The starting design was a 74-residue minibinder set against an F5/8 type C domain-containing protein from Stomoxys calcitrans, which it met mainly through its third and fourth strands and the loop between them. All structures and binding outcomes here were computed, not measured.

Target: MDKQSILSSENFKCSVSSVLNKDTKQHGKQFLYDGQDDTAWSSNEGSPQYISIEFENLQSISSFSLQFQGGFASKEGRIEIQREENETGGSTAYEQTFYADDVNSVQCFKLEEPQTRVRRVKFVFNTSTDFFGRIIVYSLKIFN

Starting design: MLYTLEEAVERLQEAFPELRYDPATEIIRLGNRRIRLAAGGVPGQPWRSNMDGPGDSSFTLIREDDRYSVEIRQ

This is the structural model for those sequences.
């Protein structure tokens, strides 16, 4: 499916759990969404690792995709979404576990329940196929 | 069999002639797939990384200390 990611069209802030050797220039979070095929975010060791996104404007989300480096993939992860309700409600949360394969190809995941009015999304990688818990992600895309 | 990085790349290129290694970025490439060697990070920590090749082919590159081994499936 050839959709445009909201990470390429919308304003947001990103943070990650860790960066390998604290070298943000070579392994930093910006490589999750820079559109380059030879850059990646690389975490330090330890589980869990995570990616957090906060949108400037509320978004609708139905699916997302991840591309790992084989040997540094998370076979069990969780997407956590915080919605910002209208002034008559507060914020609400949504969670969904996802299961990836340890492969280099782009993998796509659909939400069981599409979300609207999304302010924040967090991708938690509970495990890693690397013995030391390291995660490498070449690409994160989020779709409405 | 344990190799230097250069020897491991040569072995991989024998099986996958289009595979390239760029020492400036430390990336092994096969088509649109990549292994970033620097992602293994800490000297002395072992790691392994796998890559699918054409058809049902694949390989696994394994680093222990400063030496490498390869497992190739064709």
């Amino acid at each position: 499916m050839d959709k445009q990611s909201i990470l390429s069209s919308e304003n947001f802030k990103c943070s990650v759990s860790s960066v390998l050797n604290k070298d943000t220039k070579q392994h930093g979070k910006q490589f999750l969404y820079d559109g380059q095929d030879d850059t990646a975010w690389s975490s330090n060791e330890g589980s869990p690792q995570y990616i957090s996104i906060e949108f400037e404007n509320l978004q609708s989300i139905s699916s997302f995709s991840l591309q790992f480096q084989g040997g540094f993939a998370s076979k069990e992860g969780r997407i956590e979404i915080q919605r910002e309700e209208n002034e008559t409600g507060g914020s609400t949360a949504y969670e969904q576990t996802f299961y990836a394969d340890d492969v280099n190809s782009v993998q796509c995941f659909k939400l069981e329940e599409p979300q609207t009015r999304v302010r924040r999304v967090k991708f938690v990688f509970n495990t890693s196929t690397d013995f030391f818990g390291r995660i490498i992600v070449y690409s994160l895309k989020i779709f409405n | 069999m344990l190799y230097t990085l250069e020897e491991a790349v040569e072995r991989l290129q024998e099986a996958f002639p289009e595979l390239r290694y760029d020492p400036a970025t430390e990336i092994i490439r096969l088509g649109n797939r990549r292994i970033r060697l620097a992602a293994g990070g800490v000297p002395g920590q072992p790691w392994r990384s796998n890559m699918d090749g054409p058809g049902d082919s694949s390989f696994t590159l394994i680093r222990e200390d400063d030496r490498y081994s390869v497992e190739i499936r064709q």

On the binder's third strand, R34 formed a salt bridge with target D37, and the backbone of R36 hydrogen-bonded to target Q69 and Y138. The binder's loop lay against target F132, R134 and I136, and N50, on its fourth strand, paired backbone to backbone with target G70.

The first trial combined R33M and R36N on the third strand. R33 had rested on target N104 and S105, while R36 lay against target Y138 and reached the backbone of target Q26. Following these mutations, predicted binding was reduced. The variant could not be placed reliably on the target, and neither mutation could be singled out as the cause.

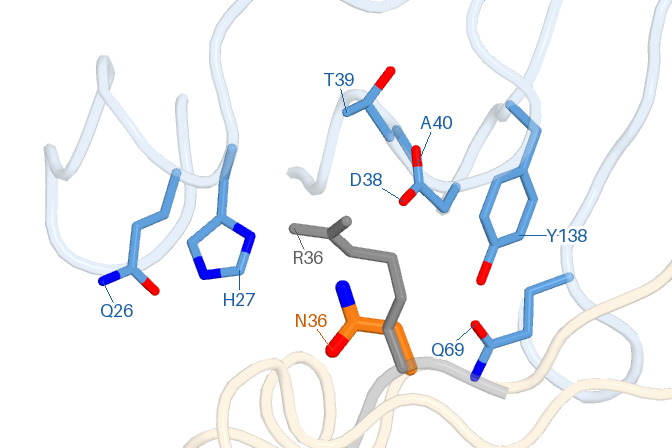
R36N near target Q26, Q69 and Y138, with the old side chain in gray, the new one in orange and target residues in blue. Dashes in these pictures mark polar contacts in a single prediction; only those that persist from model to model count as bonds in the text.

D52E lengthened a fourth-strand side chain that only grazed target V103 and N104. Here, modelled binding improved, and the variant became the incumbent. E52 packed against V103 and hydrogen-bonded to the backbone of target N104 and S105. The extra methylene probably brought the carboxylate within reach of that loop.

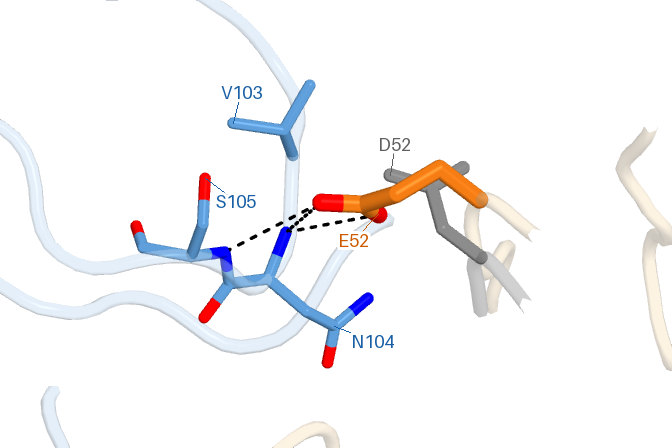
D52E beside target V103, N104 and S105.

Next came G40W with M51E. Binder G40, in the loop, made a backbone hydrogen bond to target R134, and binder M51 brushed target N104. Relative to the incumbent, the pair was predicted to strongly disfavor complex formation. No dependable pose emerged. Tryptophan may have been too bulky, but the new charge at 51 could also have been responsible.

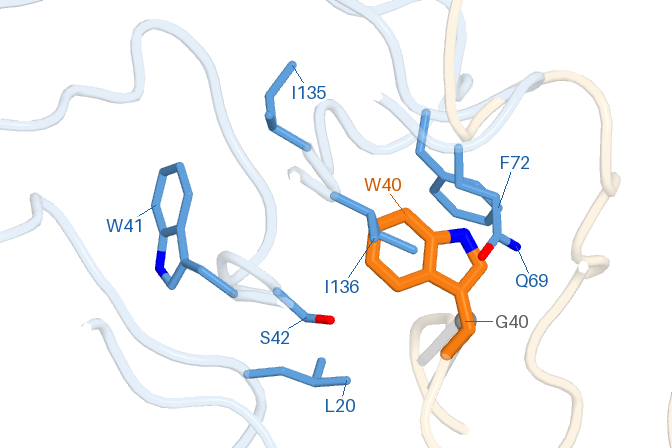
G40W, laid onto the earlier design's pose, among target residues including Q69, F72 and I136.

R36I replaced the arginine that lay on target Y138 and hydrogen-bonded to the backbone of target Q26 and D38. The variant was expected to bind more strongly and became the incumbent. I36 packed against target D38, T39 and Y138 and kept the backbone bond to target Q69, while binder R29 gained a bond to the backbone of target D37. A compact hydrophobic side chain apparently filled this spot better than a long, charged one.

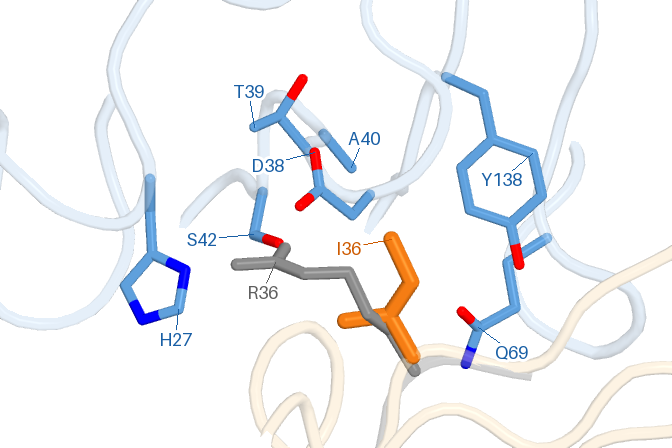
R36I with target D38, T39, Q69 and Y138.

N32D and G40M were tried together, at loop positions where N32 skimmed target Q67 and G40 offered only its backbone to target R134. The prediction for the pair was a large improvement, and both were carried forward. D32 still hardly met the target. M40 kept the R134 bond and packed on target F72, which binder W47 no longer contacted. Methionine's flexible, nonpolar chain on that ring is a plausible explanation, although neither mutation was tested alone.

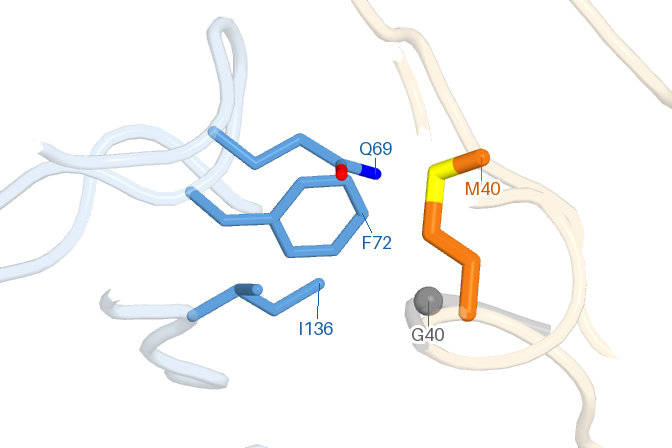
G40M near target Q69, F72 and I136.

N50H altered the fourth-strand residue that paired with target G70 and hydrogen-bonded to the backbone of target G71 and D102. With this mutation, computed binding was sharply reduced. H50 kept those bonds, added packing on D102 and made a backbone bond to target N104, while binder R34 lost its own. The contacts did not explain so large a drop, though a ring may fit this site less comfortably than a small amide.

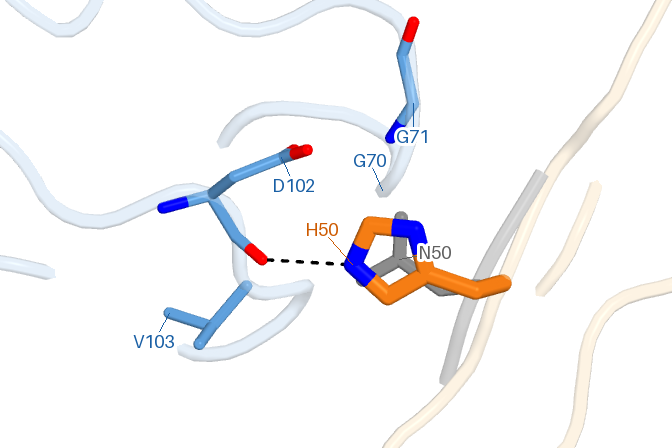
N50H beside target G70, G71, D102 and V103.

A38P changed a binder loop residue in slight contact with target L20, Q26 and H27. In this case, predicted binding suffered badly. The model found no convincing pose. Proline restricts the backbone and removes its amide hydrogen, so it may have distorted the start of the binding loop.

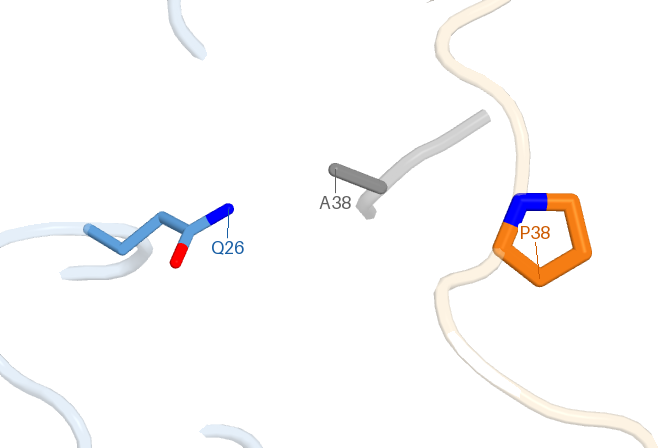
A38P, laid onto the earlier design's pose, near target Q26.

R48Q removed a positive charge from the fourth strand, where R48 only grazed target G70, G71 and F72. Compared with the incumbent, it seemed in the model to disfavor complex formation. Q48 was just as peripheral, so the contacts gave no reason for the loss.

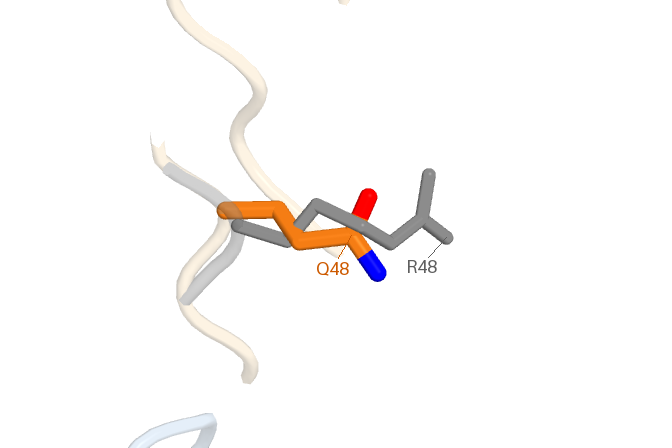
R48Q, with no target residue close enough to be drawn.

R48I was then paired with E52D. Binder R48 lay at the fringe of the interface, whereas E52 packed on target V103 and N104 and hydrogen-bonded to target N104 and S105. This variant was predicted to bind far less strongly. It had no reliable pose. Shortening residue 52 undid an earlier gain, but the trial could not separate that from the change at 48.

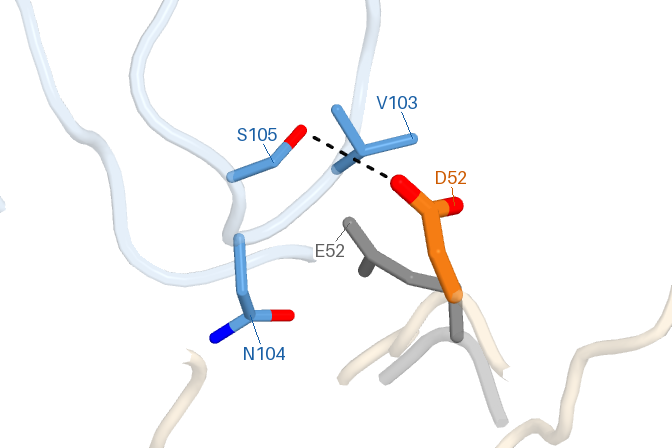
E52D beside target V103, N104 and S105.

N50L and E52Q changed the binder side chains that bonded to the backbone of target G71 and D102, and of target N104 and S105, respectively. The computed result was a major setback. L50 retained only the backbone pairing with target G70, and Q52 only the packing on target V103. Losing the polar links at both positions probably mattered, in unknown proportions.

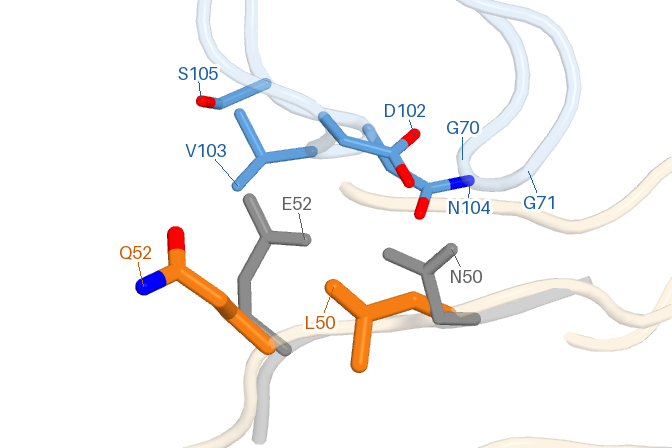
N50L and E52Q with target G70, G71 and D102 to S105.

I36L swapped in an isomer of the residue nestled against target D38, T39 and Y138. After the swap, predicted binding was essentially unaltered, and the incumbent stayed. L36 made the same contacts, although binder R29 lost its bond to the backbone of target D37. The site seemed to need aliphatic bulk more than a particular branching.

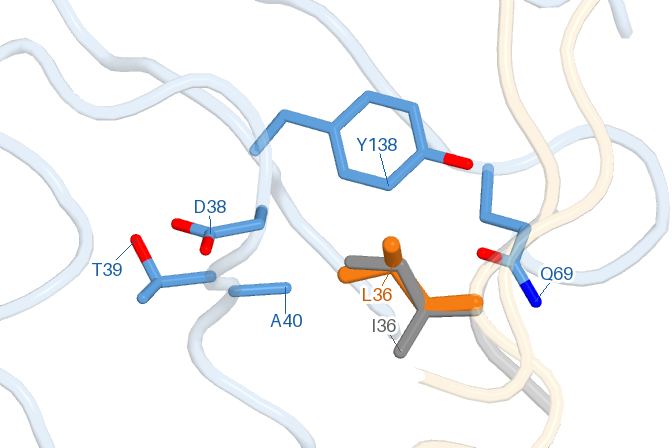
I36L with target D38, T39, Q69 and Y138.

R48I was next tried alone, replacing the arginine that skirted target G70, G71 and F72. On its own, it made modelled binding suffer greatly. I48 remained marginal, and binder R34 lost its backbone bond to target N104. This mutation could therefore have accounted for the earlier result with E52D. Since glutamine also fell short, arginine may contribute through its charge or by supporting the binder's fold.

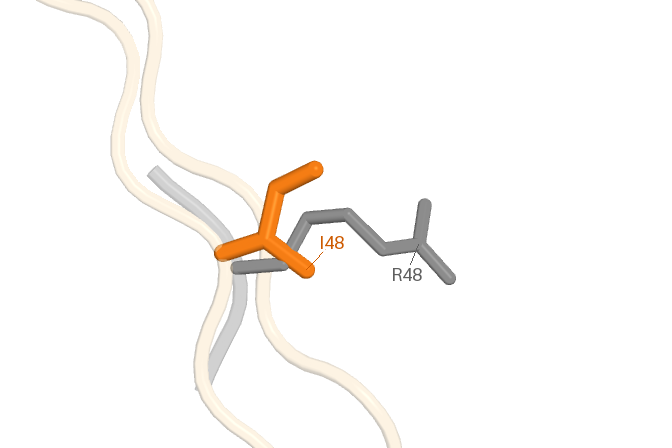
R48I, with no target residue near enough to be drawn.

R33T shortened the third-strand residue resting on target N104. Relative to the incumbent, it was predicted to disfavor complex formation. T33 still packed on N104, but binder E52 lost a hydrogen bond to target S105. The arginine may have helped hold that glutamate in position.

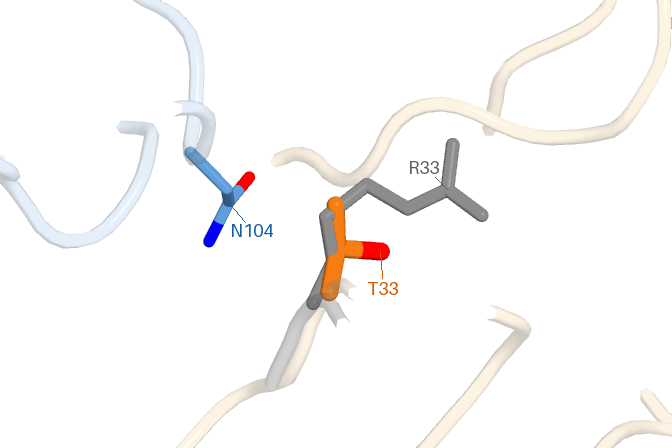
R33T beside target N104.

I36R restored the original residue where isoleucine packed on target D38, T39 and Y138. The variant was expected to bind much less strongly. R36 hydrogen-bonded to target H27 and the backbone of target Q26, but gave up the packing on D38 and T39. Binder R29, R34 and A39 also lost bonds to target D37, Y138 and S42, respectively. New polar contacts, here and elsewhere, apparently could not make up for the snug nonpolar fit.

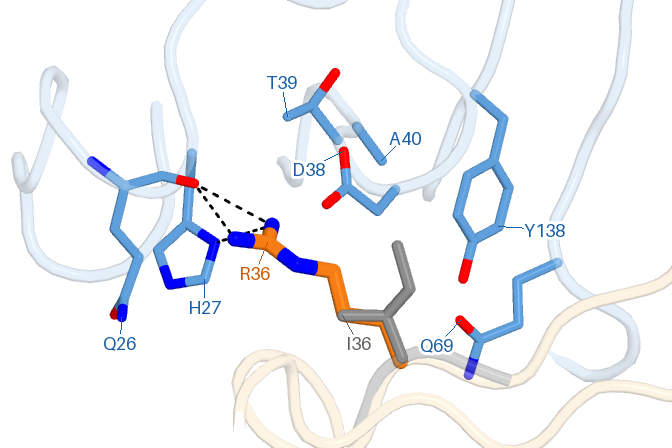
I36R among target Q26, H27, D38, T39 and Y138.

M40L changed the loop residue that lay on target F72 and bonded through its backbone to target R134. In the prediction, this was a setback. L40 still touched F72, but the R134 bond disappeared, as did the backbone bond from binder R34 to target N104. Branched leucine may have been unable to reach the ring without shifting the loop.

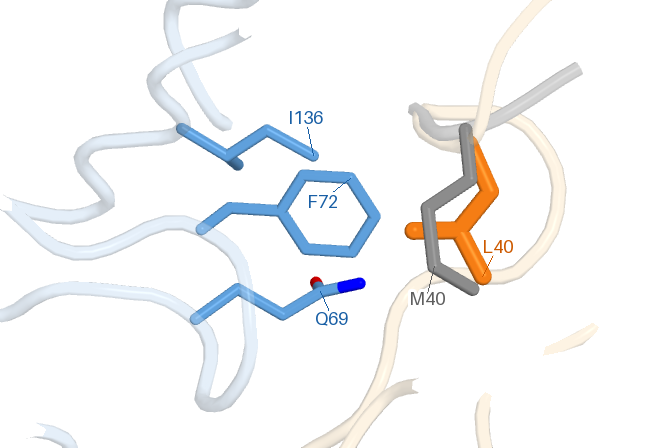
M40L near target Q69, F72 and I136.

N50Y put an aromatic ring in place of the amide that bonded to the backbone of target G71 and D102. Following this mutation, predicted binding was greatly reduced. Y50 kept the pairing with target G70 and packed on target V103, but lost the G71 and D102 bonds, and binder Q45 lost its bond to target R134. Together with histidine and leucine, this suggested that the site needs both asparagine's small size and its polarity.

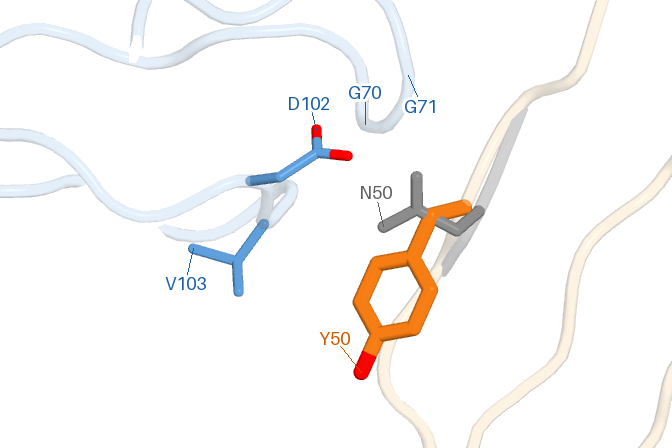
N50Y beside target G70, G71, D102 and V103.

G41L added a side chain at a binder loop position that only brushed target L20 and N21. With leucine there, computed binding suffered. L41 made no new contacts to explain the change, so the loop may simply depend on glycine's backbone freedom.

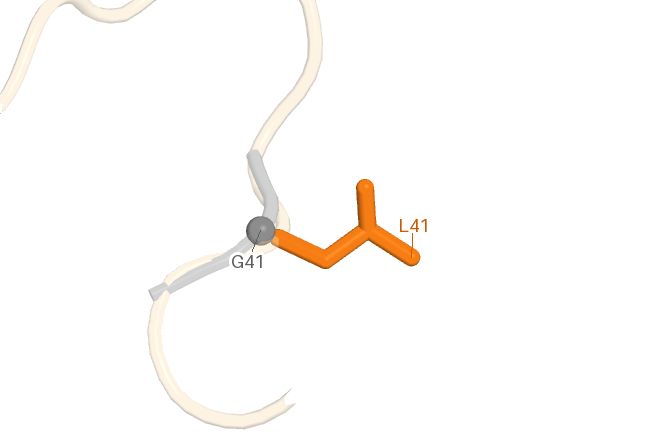
G41L, with no target residue close enough to be drawn.

The best design carried N32D, R36I, G40M and D52E. It had a confidently modelled interface and was predicted to bind far better than the starting design.

Final design: MLYTLEEAVERLQEAFPELRYDPATEIIRLGDRRIILAAMGVPGQPWRSNMEGPGDSSFTLIREDDRYSVEIRQ

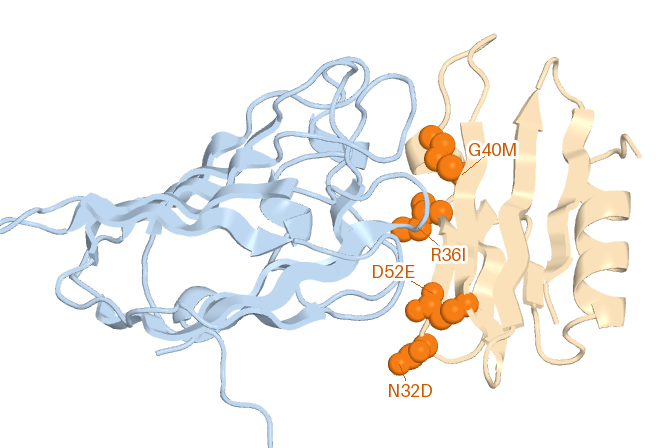
The whole final complex, with the target in pale blue, the binder in pale orange and the side chains that differ from the start as orange spheres.

For this target, the predictions favored nonpolar packing at binder positions 36 and 40, combined with hydrogen bonds to the target's loop backbone. Position 36 did best with isoleucine or leucine against target D38, T39 and Y138. Position 40 preferred methionine to leucine on target F72, though its gain over glycine was seen only alongside N32D. Position 50 called for asparagine at target G70, G71 and D102, and position 52 for glutamate, long enough to reach target N104 and S105. Binder R29 and R34 at target D37, and Q45 and P46 at target F132 and R134, also formed part of the interface but were never varied.

The predictions also favored keeping binder R33, R48 and G41, despite their modest contacts, and avoiding arginine at 36, proline at 38, rings at 50 and the combination of W40 with E51.